Designing a minibinder for an Actinomycetes carrier domain-containing protein

The target is a carrier domain-containing protein from Actinomycetes.

Target sequence: MDSSALRTKILDLAIAAGDGSVTAEELAEAGYSLRDVGYSSLSYMRLIDSIENEVGVYLDPEAAIEHYETIDSVTALVLAGGTGTDA

Starting binder sequence: NDEIEKLEEYKAKFAKAIEGDDEDESDSLKESEIEEAVKYLFKLFDELFKEADEEQKRILRRLRRILSRAFSGGSFDLAFIYMNLEVALEMLQ

The predicted pose of the binder on its target:
């Protein structure tokens, strides 16, 4: 899956994990910053879970929380193979 | 209900302690208060797990791991305990 297709998938998963708390339009207006739209801790946990199930990478929510600030930073983390890249 | 009120109370205490840092003695949490909140969370997670769907069960198992590490660890413990309090509160709503 190329990086553009992956980003679109992660964006879709992030909207779904928000469970109605955020729209694609709102996120785009915030520069795709999950923090700036007020993404909840539960939504973050659901997003991580969804990415692990859909993409098959390992994401540890305790690792470097700044990786989860934007759709682009999450996409970059997933492209790198998640939080356990050399394990 | 009683769980929501208790979680909001703990959340406020931890948030205050996190903002106050170690430099503000009036805002610090005692170890006994931290232990009390952790024990309450473990008990609450067990109850939530009984009615949880598969997604929620995965999240609860992960929260339990984070909580266990945060209680045994260093200064970042409070932030991770706070995250557990937030997720628990959201699951009850």
């Amino acid at each position: 899956m190329d990086s553009s297709a992956l980003r679109t998938k992660i964006l879709d998963l992030a909207i779904a994990a928000g469970d109605g708390s955020v729209t694609a339009e709102e996120l785009a207006e915030a520069g795709y910053s999950l923090r700036d739209v007020g993404y909840s801790s539960l939504s973050y946990m659901r997003l991580i879970d969804s990415i692990e199930n859909e993409v098959g990478v390992y994401l540890d929510p305790e690792a470097a929380i700044e990786h989860y600030e934007t759709i682009d930073s999450v996409t970059a983390l997933v492209l790198a193979g998640g939080t356990g890249t050399d394990a | 209900n009683d769980e929501i009120e208790k979680l909001e109370e703990y959340k406020a205490k931890f948030a205050k302690a996190i903002e106050g840092d170690d430099e503000d003695e009036s805002d610090s949490l005692k170890e006994s208060e931290i232990e009390e909140a952790v024990k309450y969370l473990f008990k609450l997670f067990d109850e939530l797990f009984k009615e949880a769907d598969e997604e929620q069960k995965r999240i609860l198992r992960r929260l339990r791991r984070i909580l266990s590490r945060a209680f045994s660890g260093g200064s970042f413990d409070l932030a991770f305990i706070y995250m557990n309090l937030e997720v628990a509160l959201e699951m009850l709503q």

All structures and binding outcomes here are computed predictions, and none has been tested by experiment.

1. The starting binder is the first incumbent, the design to beat. Its Ile59, on helix 3, rests against target Met45 and Arg46. Which way does p.Ile59Val shift affinity? Sharply downward, by prediction. No reliable bound arrangement emerges. Valine keeps the branched shape but is one carbon smaller, so it may leave this nonpolar contact underfilled.

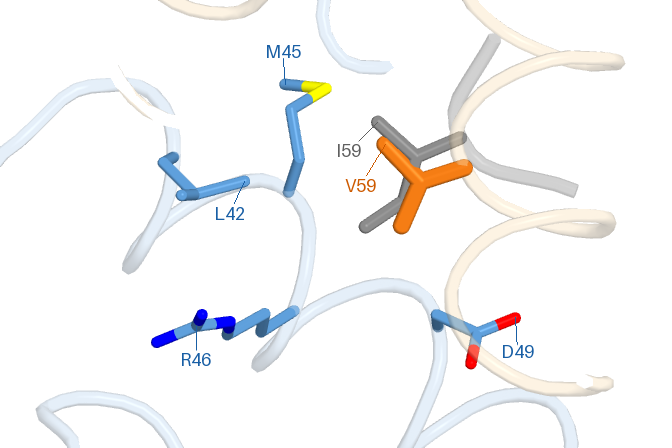
The p.Ile59Val edit beside target Leu42, Met45, Arg46 and Asp49, with the old side chain gray, the new one orange and target residues blue. Each close-up shows one of several predicted models, with close polar atoms joined by dashes; some don't hold up in repeat predictions, and the text doesn't count them.

2. Binder Asp77 lies in a loop and has no lasting contact with the target. Does p.Asp77Asn strengthen the binder's hold? No, predicted binding weakens. Asn77 also finds no steady partner, while target Met45 exchanges its contact with binder Arg62 for contacts with Met83 and Val87. These shifts do not readily explain the loss.

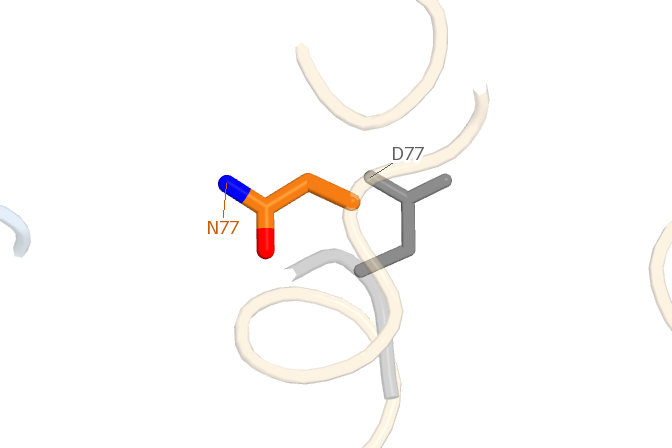
The p.Asp77Asn edit, with no target residue near enough to show.

3. Binder Glu86, on helix 4, hydrogen-bonds to target Ser41. Does p.Glu86Ile leave binding better or worse than the incumbent's? Far worse in the model, which cannot place the binder with confidence. An isoleucine side chain cannot hydrogen-bond, so the edit probably removes a polar anchor.

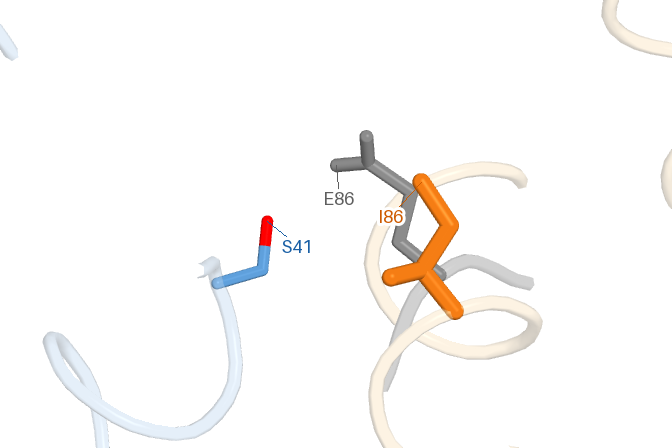
The p.Glu86Ile edit beside target Ser41.

4. One turn beyond Glu86 and its bond to target Ser41, binder Glu90 hydrogen-bonds to target Ser40 and the Leu42 backbone, and also leans on Leu42. Can p.Glu86Phe + p.Glu90Tyr out-bind the incumbent? No, it is predicted to fall far short, with no dependable docking. Bulky rings likely suit these small polar groups less well than carboxylates do, though the two edits' effects cannot be separated.

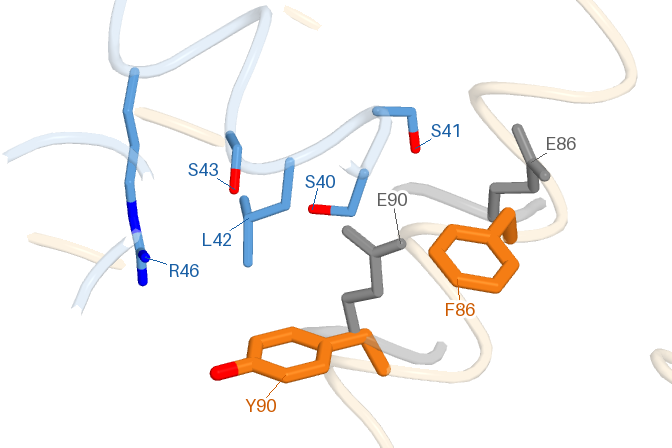
The p.Glu86Phe + p.Glu90Tyr edits near target Ser40, Ser41 and Leu42.

5. Binder Lys13, on helix 1, has no steady target partner, while Ile66, on helix 3, lies against target Pro61 and Glu62. Compared with the incumbent, does p.Lys13Leu + p.Ile66His improve binding? Yes, predicted binding improves greatly, and this design becomes the incumbent. His66 keeps the Pro61 contact and hydrogen-bonds to target Tyr58, and binder Leu63 and Phe80 now reach Pro61 too. Target Glu62 loses its salt bridge to binder Arg69 and sits near like-charged Asp77, while binder Arg62 leaves target Met45. Histidine's ability to both pack and hydrogen-bond may explain the gain, but Leu13, although off the interface, could contribute.

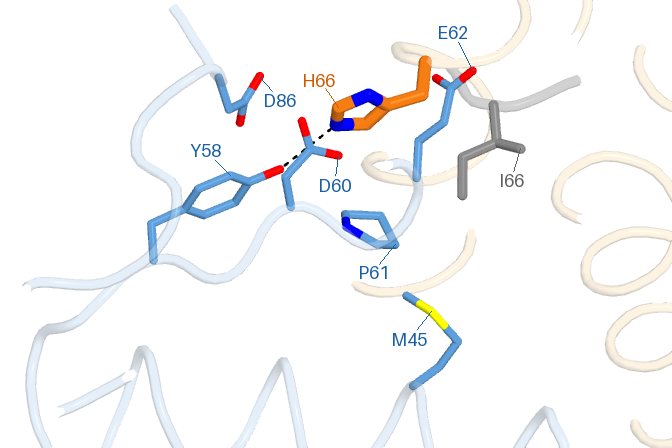
The p.Ile66His edit near target Tyr58, Pro61 and Glu62.

6. Binder Glu86 now both touches and hydrogen-bonds to target Ser41. Does the binder do better with p.Glu86Arg? No, computed binding is much worse. Arg86 still bonds to Ser41. Elsewhere, binder Met83 replaces Leu63 against target Pro61, and binder Arg62 pairs with target Asp49. A hydrogen bond alone seems insufficient: Ser41 starts a helix, where a negative side chain is generally more welcome than a positive or nonpolar one.

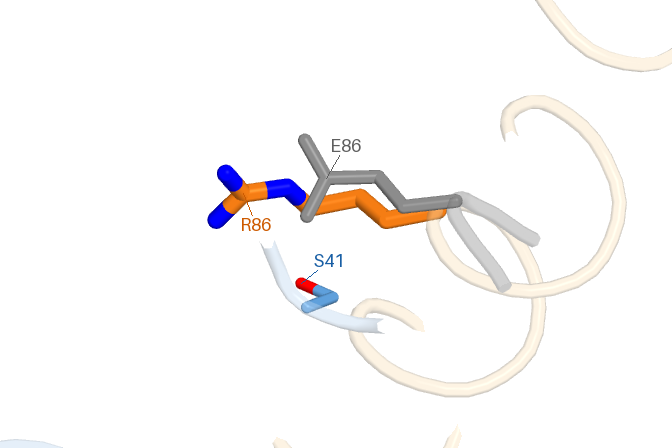
The p.Glu86Arg edit beside target Ser41.

7. Binder Arg58, on helix 3, lies against target Asp49 and forms a salt bridge with it. In which direction does p.Arg58Gln move affinity? Expected affinity drops steeply. Gln58 only grazes target Asp49 and Asn53. Binder Arg62 picks up a bridge to Asp49, but that apparently cannot replace the charge and reach lost at position 58.

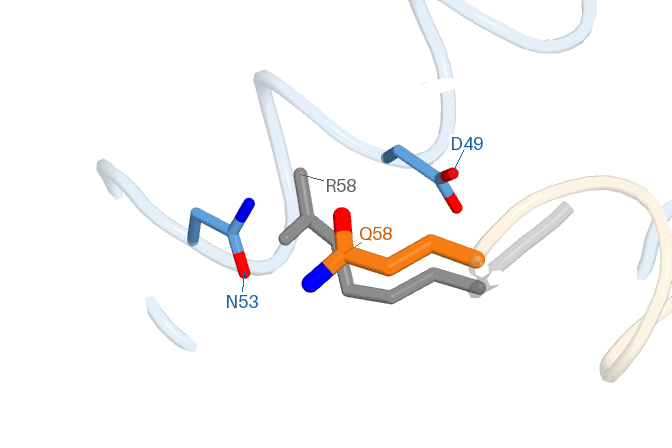
The p.Arg58Gln edit near target Asp49 and Asn53.

8. Binder Ile59 still sits against target Met45 and Arg46. Does p.Ile59Leu tighten the hold? No, modeled binding is far weaker. The new leucine touches both residues and target Asp49, but binder Glu55 loses its packing and salt bridge with Arg46. Since leucine and isoleucine are equal in size, the different branching probably disturbs the local fit. With the valine result, this suggests that both size and shape matter.

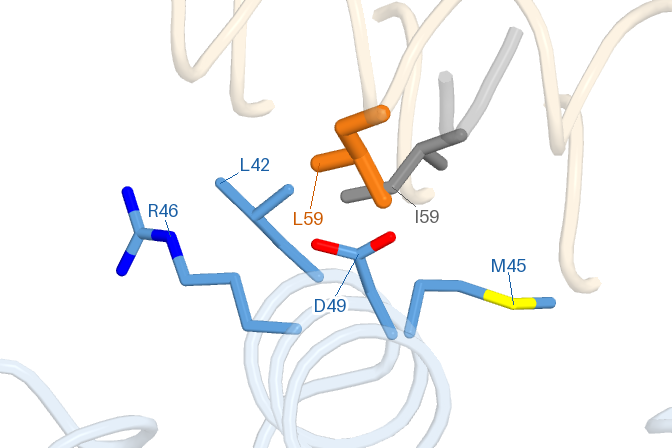
The p.Ile59Leu edit near target Met45, Arg46 and Asp49.

9. On helix 3, binder Glu55 forms a salt bridge with target Arg46 but lies near like-charged Asp49, and binder Leu63 touches target Met45 and Pro61. Is binding better or worse with p.Glu55Leu + p.Leu63Ser? Worse, by prediction. Leu55 rests on Arg46 and Asp49, while Ser63 scarcely reaches Met45. Losing the bridge, the nonpolar packing or both may outweigh the relief from repulsion.

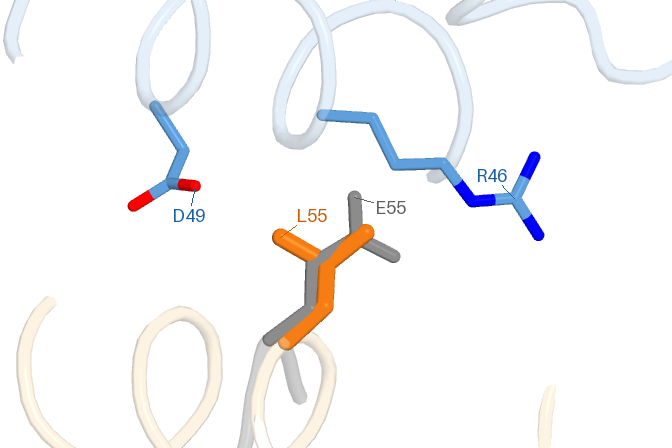
The p.Glu55Leu edit beside target Arg46 and Asp49.

10. Binder Ile59 contacts target Met45 and Arg46, and binder Glu90 bonds to target Ser40 and the backbone of Ser41 and Leu42. Can p.Ile59Met + p.Glu90Asn out-bind the incumbent? No, it falls far behind in the prediction, and its placement is uncertain. Flexible methionine may fit less snugly, and short, neutral asparagine may miss the backbone. Either edit could be responsible.

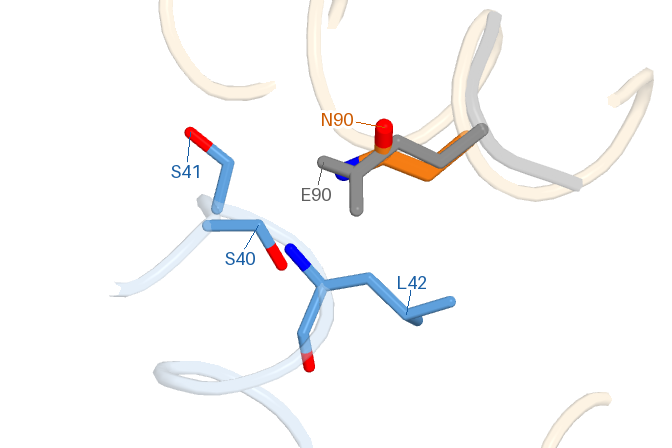
The p.Glu90Asn edit, with the variant overlaid on the earlier design's pose, near target Ser40, Ser41 and Leu42.

11. Binder Phe80, on helix 4, covers target Pro61, Glu62 and Ile65. Relative to the incumbent, does p.Phe80Met improve binding? No, predicted binding declines sharply, and no convincing complex emerges. Methionine is also hydrophobic, which suggests that this patch needs the broad, rigid ring.

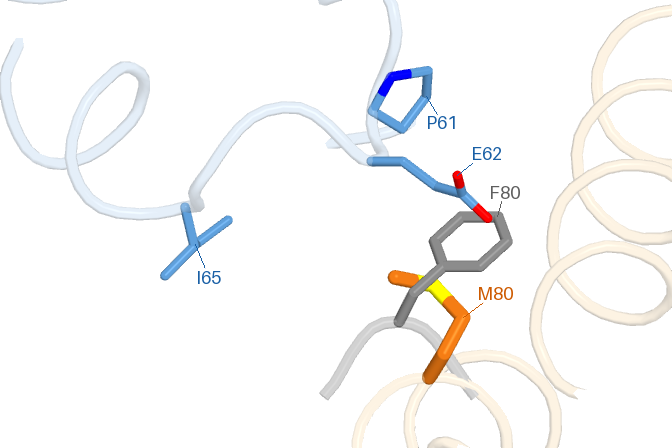
The p.Phe80Met edit near target Pro61, Glu62 and Ile65.

12. Binder Phe80 thus remains against target Pro61, Glu62 and Ile65. Does the binder bind better with p.Phe80Ala? No, it is computed to be far worse, again without a trustworthy placement. A lone methyl group presumably leaves most of the ring's space empty.

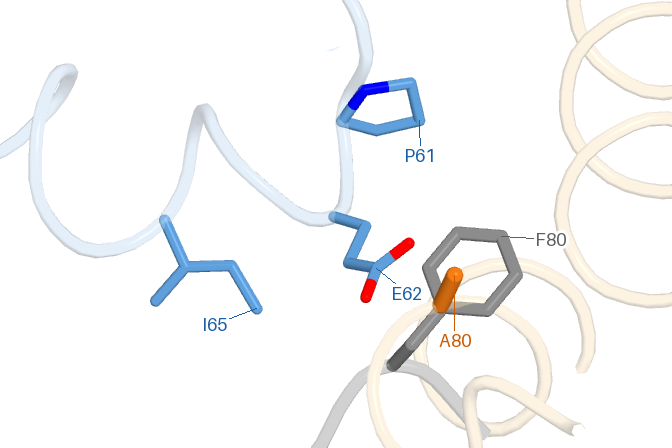
The p.Phe80Ala edit near target Pro61, Glu62 and Ile65.

13. Binder Glu55 pairs with target Arg46 while lying close to target Asp49. Which way does p.Glu55Gln shift affinity? Upward, by prediction, making this the new incumbent. Gln55 gives up the salt bridge but stays against Arg46 and hydrogen-bonds to target Asp49 and Ser50. The neutral amide likely turns a repelling neighbor into a partner, which leucine cannot do.

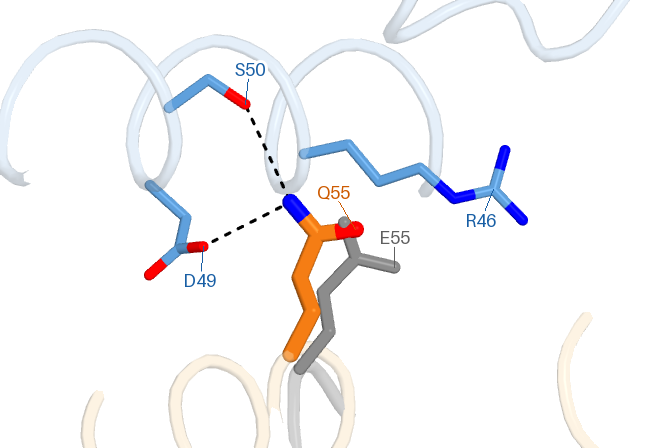
The p.Glu55Gln edit near target Arg46, Asp49 and Ser50.

14. Binder Arg62, on helix 3, forms a salt bridge with target Glu52 and touches Tyr58 and Pro61. Does p.Arg62Tyr strengthen the hold? No, modeled binding weakens. Tyr62 contacts target Met45, Glu52, Tyr58 and Pro61, and hydrogen-bonds to Glu52 and the target's Leu59 backbone. The wider contact apparently fails to repay the lost charge pair.

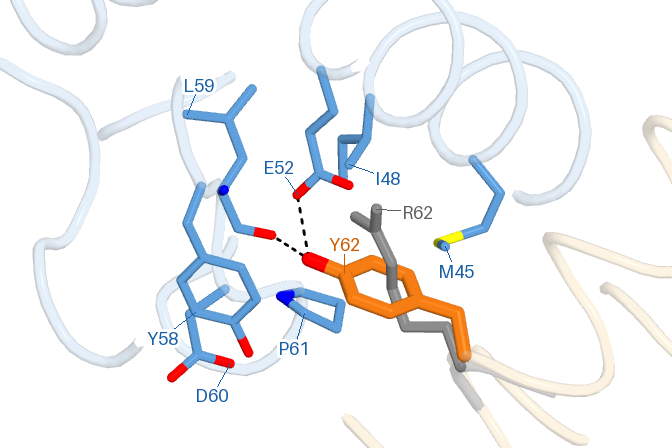
The p.Arg62Tyr edit near target Met45, Glu52, Tyr58, Leu59 and Pro61.

15. Binder Arg62 therefore keeps its bridge to target Glu52, beside Tyr58 and Pro61. Does p.Arg62Lys leave binding better or worse? Better, in the prediction, and the edit is kept. Lys62 retains the bridge and the Pro61 contact, leaves Tyr58, and hydrogen-bonds to the target's Leu59 backbone. Its compact charged tip may fit better, supplying both the bond that tyrosine makes and the charge that tyrosine lacks.

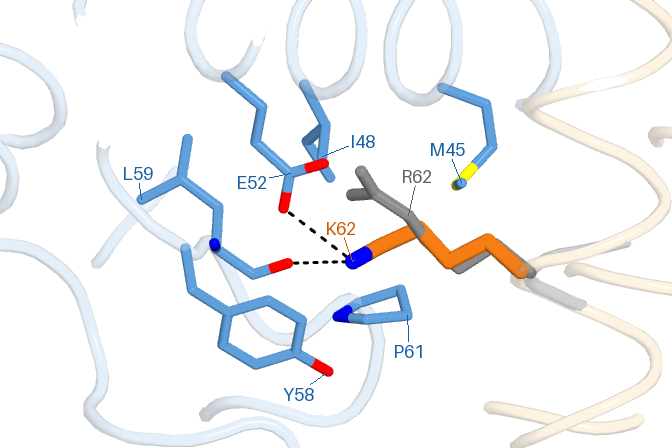
The p.Arg62Lys edit near target Glu52, Leu59 and Pro61.

16. Binder Asp77 now lies near like-charged target Glu62, and binder Val87, on helix 4, rests on target Ser41 and Leu42. Can p.Asp77Asn + p.Val87Ala out-bind the incumbent? No, it is predicted to fall short. Both new residues only brush those neighbors. Hydrogen bonds from binder His66 to target Glu62 and from binder Glu90 to the target's Ser41 backbone also disappear. Thinner packing is a plausible cause, but p.Asp77Asn loses on its own in design 2, so alanine cannot be singled out.

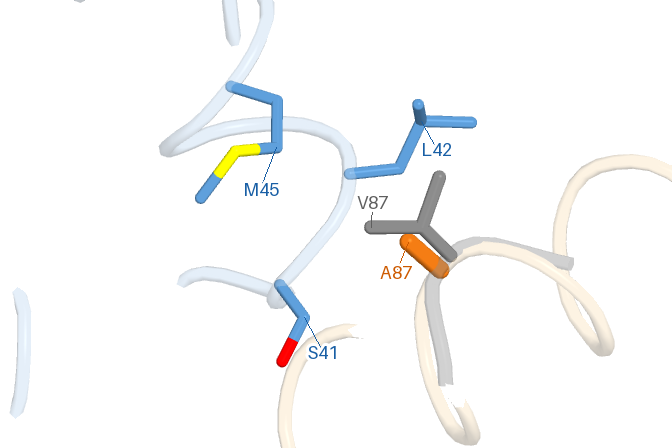
The p.Val87Ala edit near target Ser41, Leu42 and Met45.

The best overall is design 15, which carries p.Lys13Leu + p.Glu55Gln + p.Arg62Lys + p.Ile66His. It is predicted to bind far better than the starting binder, with a confidently modeled interface.

Its sequence: NDEIEKLEEYKALFAKAIEGDDEDESDSLKESEIEEAVKYLFKLFDELFKEADEQQKRILRKLRRHLSRAFSGGSFDLAFIYMNLEVALEMLQ

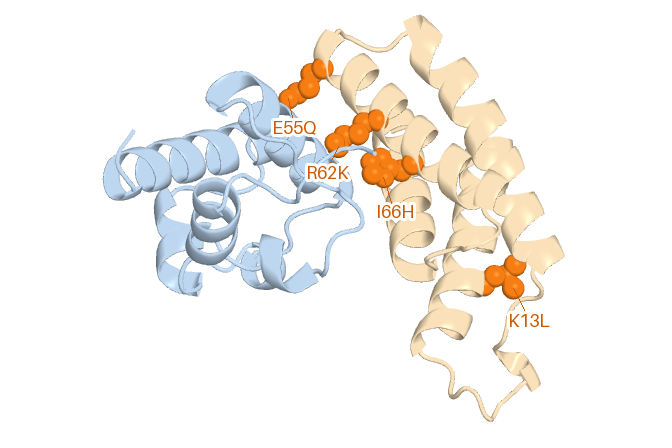
The whole final complex, with the target pale blue, the binder pale orange and side chains that differ from the start as orange spheres.

The predictions favor an interface carried by binder helices 3 and 4. On helix 3, they favor a neutral amide at 55 for target Asp49 and Ser50, arginine at 58 for Asp49, isoleucine at 59 against Met45 and Arg46, and lysine at 62 for Glu52. Leucine at 63 and histidine at 66 appear to suit target Met45 and the Tyr58 to Glu62 loop, respectively, though neither is tested alone. On helix 4, they favor phenylalanine at 80 over target Pro61 and glutamate at 86 by Ser41. Paired edits also suggest keeping valine at 87 and glutamate at 90 against the target's Ser40 to Leu42 stretch.

The same predictions argue against reshaping binder Ile59, removing the Phe80 ring, neutralizing positions 58, 62 or 77, and putting nonpolar or positive side chains at 86. Extra contacts alone do not ensure better predicted binding, especially when they cost a well-placed charge or a close fit.